# Design review: a minibinder against a bacterial LicD/FKTN/FKRP nucleotidyltransferase domain-containing protein

Target sequence: MSGKYRLDSRNADIAVRMLEEVTSIFEEYGIKYVLTAGTLLGIYRENRLLPWDNDLDLRVFREDADQIIRVISKINRTGYLVRVRYQKKKDPPLKLDEVRIIKIYNRKYLFTKGEVMMDCFIATRHEEQYVWSCGGLKHYTKKSVPARFYDKCDSLTFKGKRYSIPSHIDDYLTFRYGDWKTPQEKWDYRRDDGAIIYSRVIAEEKEKSK

Starting binder: MTKLEKVVEKLTKEAVEAWRNEVDDVVEHVVSHQPYIKIKVDGKLYEVFFIIKFNNITKEAEVTAKVKEIPKQ

Computed backbone of the complex, before any changes:
Amino acid sequence: MSGKYRLDSRNADIAVRMLEEVTSIFEEYGIKYVLTAGTLLGIYRENRLLPWDNDLDLRVFREDADQIIRVISKINRTGYLVRVRYQKKKDPPLKLDEVRIIKIYNRKYLFTKGEVMMDCFIATRHEEQYVWSCGGLKHYTKKSVPARFYDKCDSLTFKGKRYSIPSHIDDYLTFRYGDWKTPQEKWDYRRDDGAIIYSRVIAEEKEKSK
Amino acid sequence: MTKLEKVVEKLTKEAVEAWRNEVDDVVEHVVSHQPYIKIKVDGKLYEVFFIIKFNNITKEAEVTAKVKEIPKQ
């Protein structure tokens, strides 16, 4: 059976440490970030990482993309493996070949990634929105949120460290997740996110772009 | 080839193969993998930074290895 590991037991301890170390590097180098997705939801609602979640999620921003690339070596020296993913669909305001996602993994041994992953999704500010894309080879999803959620940030403390979060946090969570106060293990990022502008199968997308 | 160059070449092959063998959610034709390692060769310490751009369709890799000697800890 292939699949991602859950953030429980030992993996939760590794994830908490990764969250602390990576965000501390971002803070040291003036890189703006907010907690997002299941990471934000679990910490804000329940003061924990969600055991059924399988990664950490940060929001980062286009204006910091070059600085984020420059600190990859620092993240590596801390003991993590880093993968960079690029925008491969021309989809304004998103530009072809710009950095889209920074993936950070703990290390199992040498060059093999461990079970804990962090996604850092880069958002672009455009016309009072922040815009980004996600998905794999078969699916492409374009998303946006009103800029007020990220233009100013609030904070919260989790396990002794202060983290940046979206402003208007209850409205933000309602916008993204609807009834976020009730746990929803079947939430699908391609279907259920209030931020979705559109979601497409890649083969259908090629036919439409002709 | 120097002993350092032989060690770096071996590590490069290991890094590329580790990347090639992993199950991953493929979102692009090209993905950059940037691992890092410390090594000791002939009593001197080095750090090696890799940039491995892997084409997920052709399975070809472009590799850069930057080697830097570091002070003894």

All structures and binding effects here are computed, not measured.

## 1. Mutant E22Y

The model output for E22Y is impaired binding relative to the start. In the binder's first helix, E22 forms a salt bridge with target R83 and a hydrogen bond to the backbone of target K113. Tyrosine lacks the charge, which may explain why the mutant cannot be placed reliably.

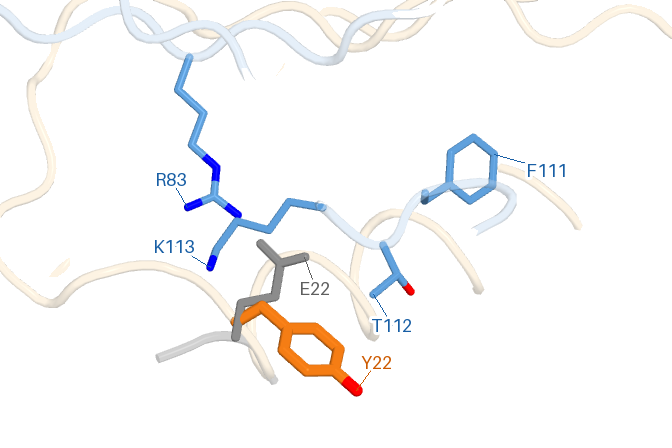
E22Y overlaid on the earlier pose, with the old side chain gray, the new one orange, and target R83, F111 and K113 blue. Here and below, any dashes link polar atoms that lie close in one sampled model; the text goes by what most predictions agree on, which may be fewer bonds.

## 2. Mutant V31T

The V31T substitution enhances predicted affinity and becomes the running best. Valine, in the binder's first strand, only grazes the target. Threonine is similar in size but adds a hydroxyl, and it hydrogen-bonds to target Y86. Its backbone also pairs with target V84, previously the partner of binder S32, suggesting a shift in strand register.

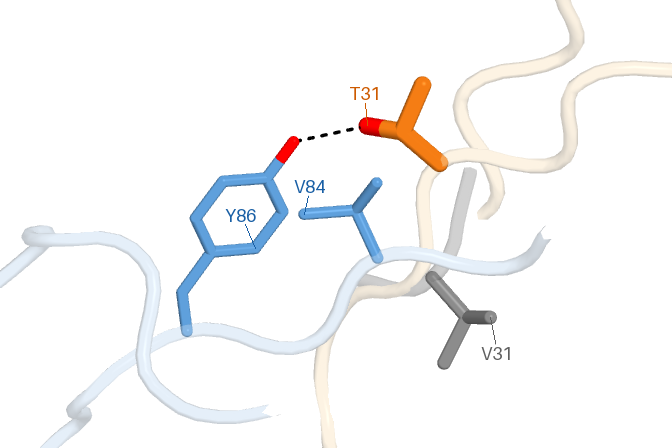
V31T beside target V84 and Y86, with the old binder overlaid on the new pose.

## 3. Mutant E28Y/I57L

With E28Y/I57L in place, predicted engagement is far worse than for the running best. Both original loop residues rest against target L137, and the mutant has no dependable pose. Reshaping that packing may be costly, but the edits cannot be separated.

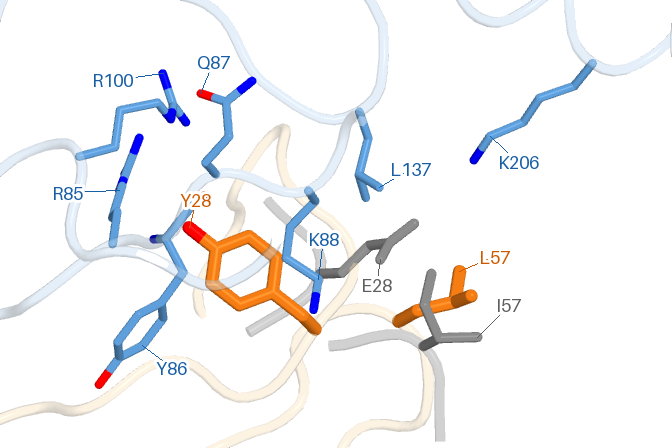
E28Y/I57L overlaid on the earlier pose near target R85, K88, R100 and L137.

## 4. Mutant E22Y/Y36P

For E22Y/Y36P, the computed call on binding is strongly unfavorable. Binder E22 pairs with target R83, while loop residue Y36 lies against target helix residues S73, N76 and R77. No convincing complex forms, plausibly because a charge and a broad aromatic surface disappear together.

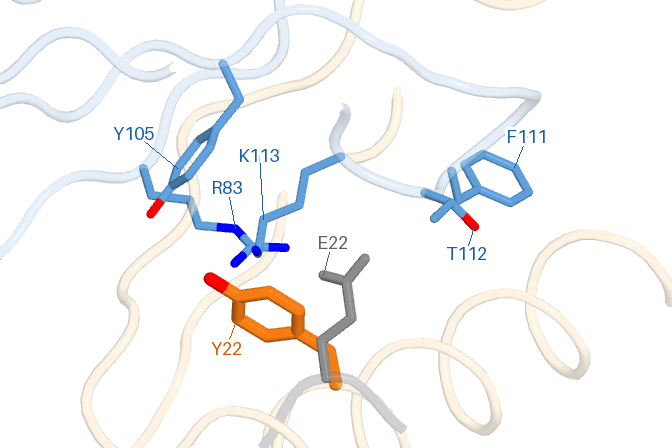
E22Y overlaid on the earlier pose near target R83, Y105 and K113.

## 5. Mutant H29I/H33A

The model output for H29I/H33A is severely impaired binding, with no reliable placement. In the binder's first strand, H29 makes little contact, but H33 packs against target I72 and V82 and makes backbone hydrogen bonds to N76 and V82. Alanine would give up much of that packing, though H29I may also contribute.

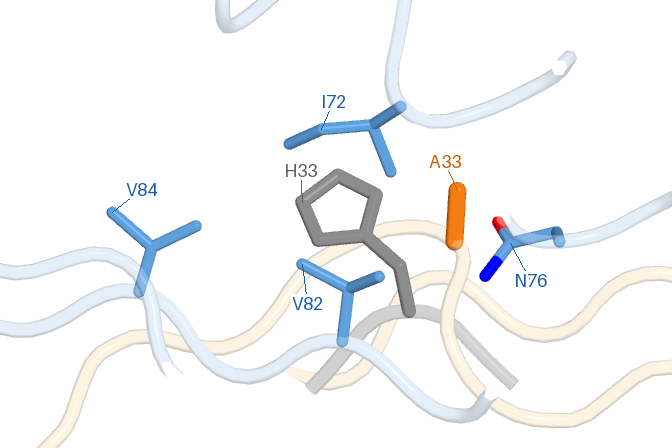
H33A overlaid on the earlier pose near target I72, N76 and V82.

## 6. Mutant L11I/A18E

The L11I/A18E substitutions sharply reduce predicted affinity. Both original helix residues touch target F111, and the mutant's pose is uncertain. A carboxylate probably suits this nonpolar patch poorly, and isoleucine's different branching could also disturb the fit.

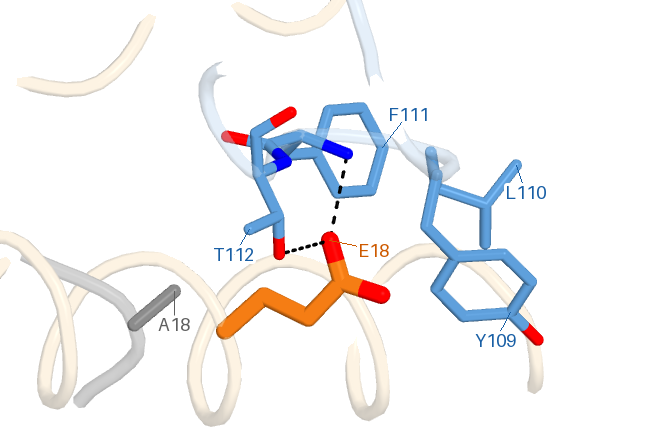
A18E beside target L110, F111 and T112.

## 7. Mutant A15L

With A15L in place, modelled engagement is far worse than for the running best. The binder's helix meets target F111 through A15, and leucine leaves no trustworthy pose. This single edit suggests that the ring needs the space a small side chain leaves.

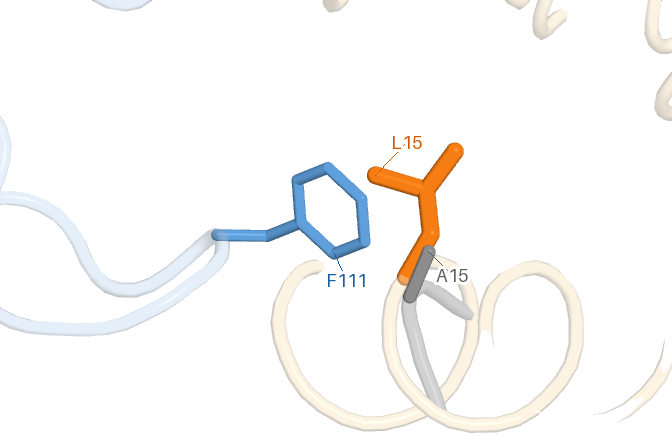
A15L beside target F111.

## 8. Mutant E22Y

E22Y is evaluated on the V31T background, and the predicted effect is strongly unfavorable. Binder E22 bridges to target R83 and leans on K113, whereas tyrosine yields no settled complex. An acid appears better suited to these basic neighbors.

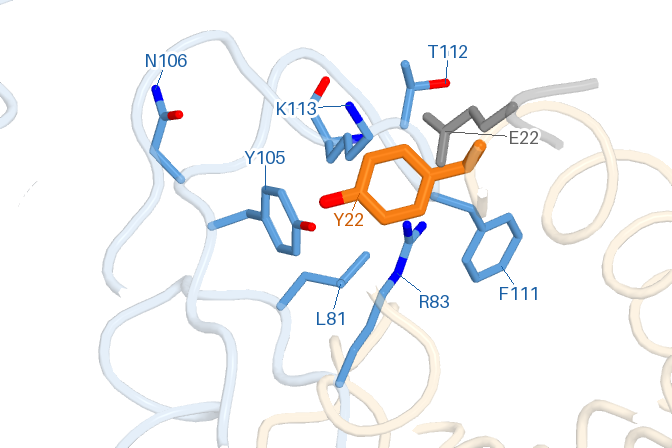
E22Y overlaid on the earlier pose near target L81, R83 and K113.

## 9. Mutant V26D/F49K

The model output for V26D/F49K is improved binding, and both edits carry forward. Binder loop residue D26 keeps the backbone hydrogen bond with target L137 and adds a salt bridge to R85. In the binder's third strand, F49 has no stable contact, whereas K49 hydrogen-bonds to target N76. Either new polar contact could account for the gain.

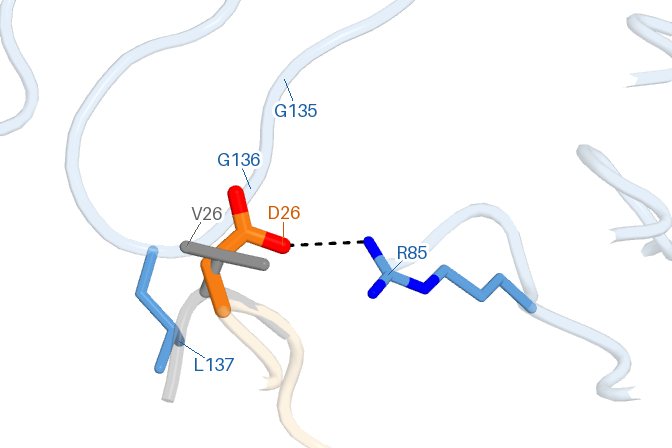
V26D beside target R85, G136 and L137.

## 10. Mutant H29E/Q34Y

The H29E/Q34Y substitutions enhance predicted affinity and join the running best. Unlike the loosely engaged histidine, binder E29 packs against target Y86 and forms a salt bridge with K88, despite the nearby acidic D97. Binder loop residue Y34 touches target L81 and F111 as glutamine does, but its ring may suit them better. Binder E28 also gains salt bridges to target R85 and R100. Neither edit can be credited alone.

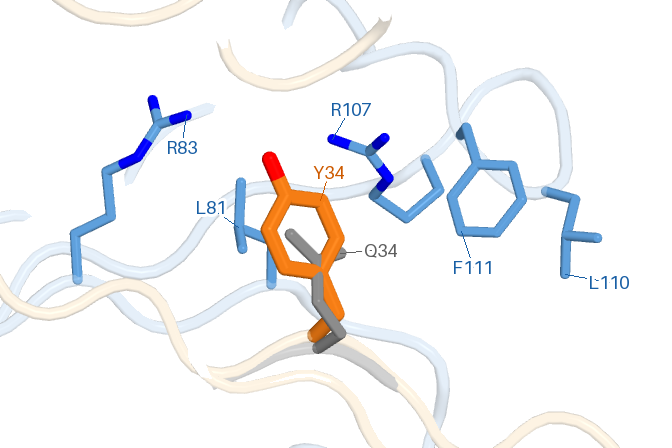
Q34Y beside target L81, R107 and F111.

## 11. Mutant E28N/H33I

With E28N/H33I in place, the target is predicted to be engaged less well than by the running best. Binder N28 loses the salt bridges to target R85 and R100. Binder I33 keeps its backbone hydrogen bonds and its contact with target I72, but no longer packs against V82. That lost packing may matter, although this pair does not isolate it.

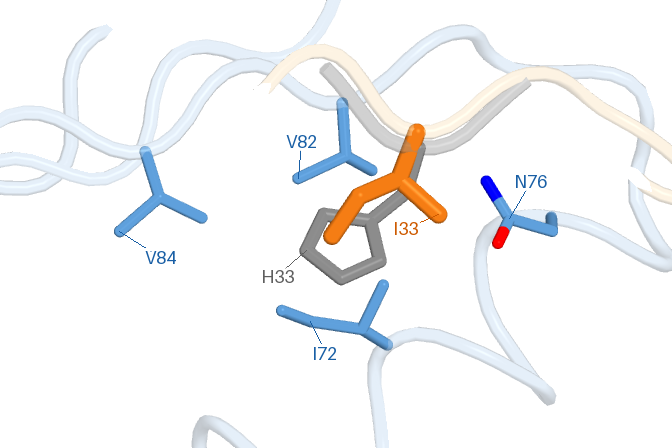
H33I beside target I72, N76 and V82.

## 12. Mutant P35R

For P35R, the computed call is strongly unfavorable. The binder's loop proline nestles against target G79, Y80, L81 and R107. Arginine leaves G79 and Y80 and brings a positive charge close to R107. The pose shifts, and binder D26 loses its hydrogen bonds to target L137 and K138. Repulsion and altered loop shape probably outweigh a new hydrogen bond to the backbone of target L110.

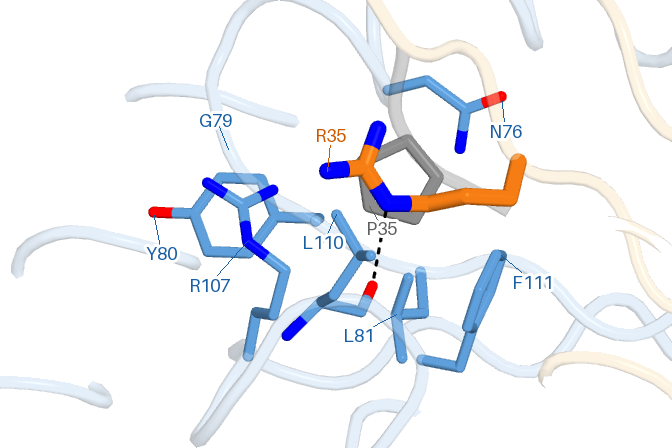
P35R beside target G79, L81, R107 and L110.

## 13. Mutant A18Y/E47L

The model output for A18Y/E47L is impaired binding. Binder Y18 keeps contact with target F111 and reaches T112 and the K113 backbone, where binder E22 loses its hydrogen bond. In the third strand, E47L removes a salt bridge to target R77. Either loss could offset the tyrosine's added contacts.

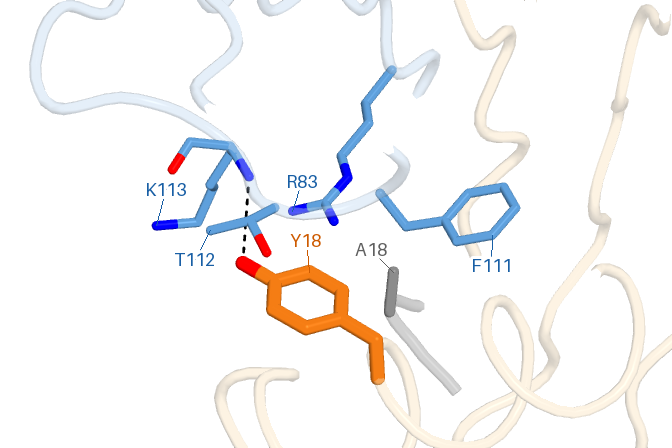
A18Y beside target F111, T112 and K113.

## 14. Mutant E28A

The E28A substitution is roughly neutral for predicted affinity and is not carried forward. Alanine still touches target K88 and L137 but gives up the salt bridges to R85 and R100. Those bridges therefore seem dispensable, making H33I the likelier, though unproven, cause of the decline in mutant 11.

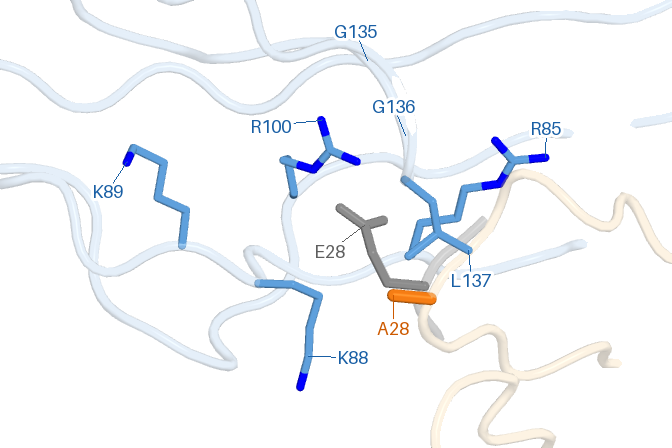
E28A beside target R85, K88, R100 and L137.

## 15. Mutant V27M/Y36M

With V27M/Y36M in place, modelled engagement is worse than for the running best. Binder loop residue M27 still touches target R85, but binder E28 loses its salt bridge to that arginine and V30 its packing there. Binder M36 retains target S73 and R77 but loses N76. Flexible methionine may fit either site less snugly.

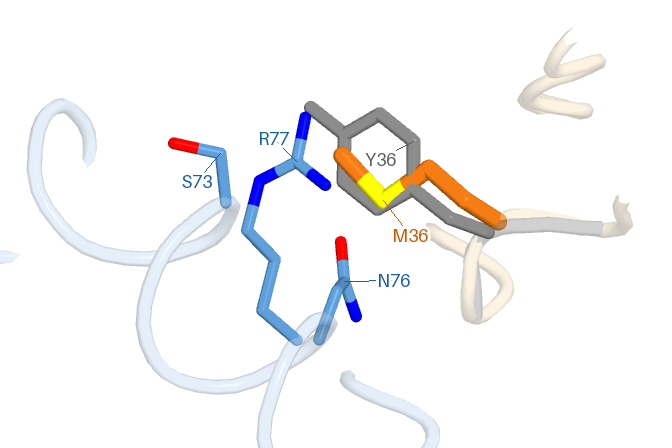
Y36M beside target S73, N76 and R77.

## 16. Mutant E22Y

E22Y is evaluated on the current running best, and the predicted effect is unfavorable. Here binder E22 bridges to both R83 and R107 of the target and hydrogen-bonds to the K113 backbone. Tyrosine merely brushes R83 and K113, which supports a need for the carboxylate.

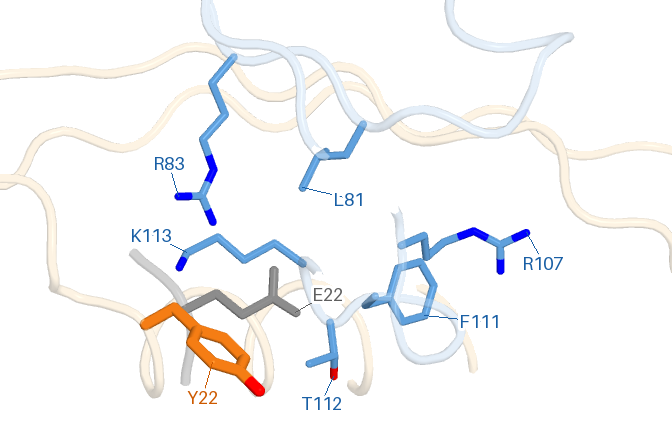
E22Y beside target R83, R107 and K113.

## 17. Mutant A15W/P35F

The model output for A15W/P35F is severely impaired binding. Both new aromatic side chains touch target F111, but binder A18 loses that contact, and binder F35 lacks proline's contacts with target G79, Y80 and R107. Binder E22 trades its salt bridge with target R83 for one with K113. Crowding around F111 is a plausible cause.

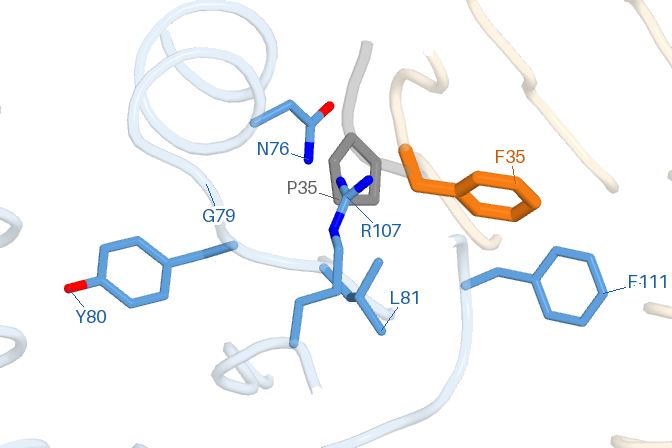
P35F beside target G79, L81, R107 and F111.

## The best design and what the target favors

The overall best is mutant 10, which carries V26D/H29E/V31T/Q34Y/F49K. It has a confidently modelled interface and is predicted to bind far better than the start.

Final binder: MTKLEKVVEKLTKEAVEAWRNEVDDDVEEVTSHYPYIKIKVDGKLYEVKFIIKFNNITKEAEVTAKVKEIPKQ

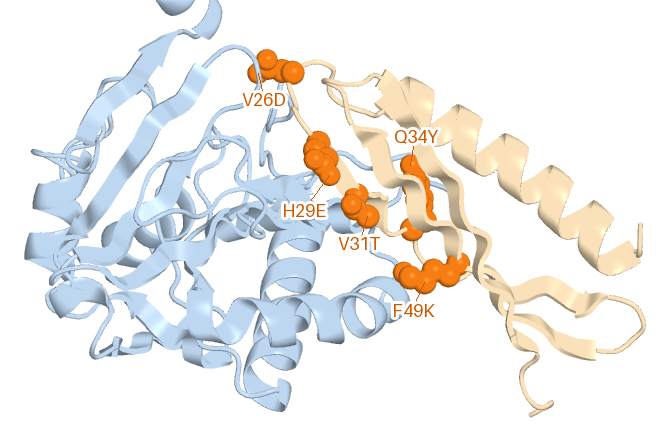
The final complex, with the target pale blue, the binder pale orange, and side chains that differ from the start as orange spheres.

The predictions favor a binder that pairs a strand with target V82 and V84 while enclosing target F111. On that strand, threonine at 31 is the only gain traced to a single edit, and histidine at 33 appears worth keeping. Around F111, they favor alanine at binder position 15 and probably 18, alongside the larger Y34, I37 and F50. In the loop following the strand, they favor proline at 35 and, less certainly, tyrosine at 36.

The site is rich in basic residues, but binder acids are not equally useful: E22, facing target R83, is consistently preferred to tyrosine, whereas E28 can become alanine at little predicted cost. Binder D26 with K49, and E29 with Y34, are supported only as pairs, and E47 is prudent to retain opposite target R77. The predictions argue against bulk at 15, tyrosine at 22 and arginine at 35, and more tentatively against an acid at 18 or an aromatic ring at 35.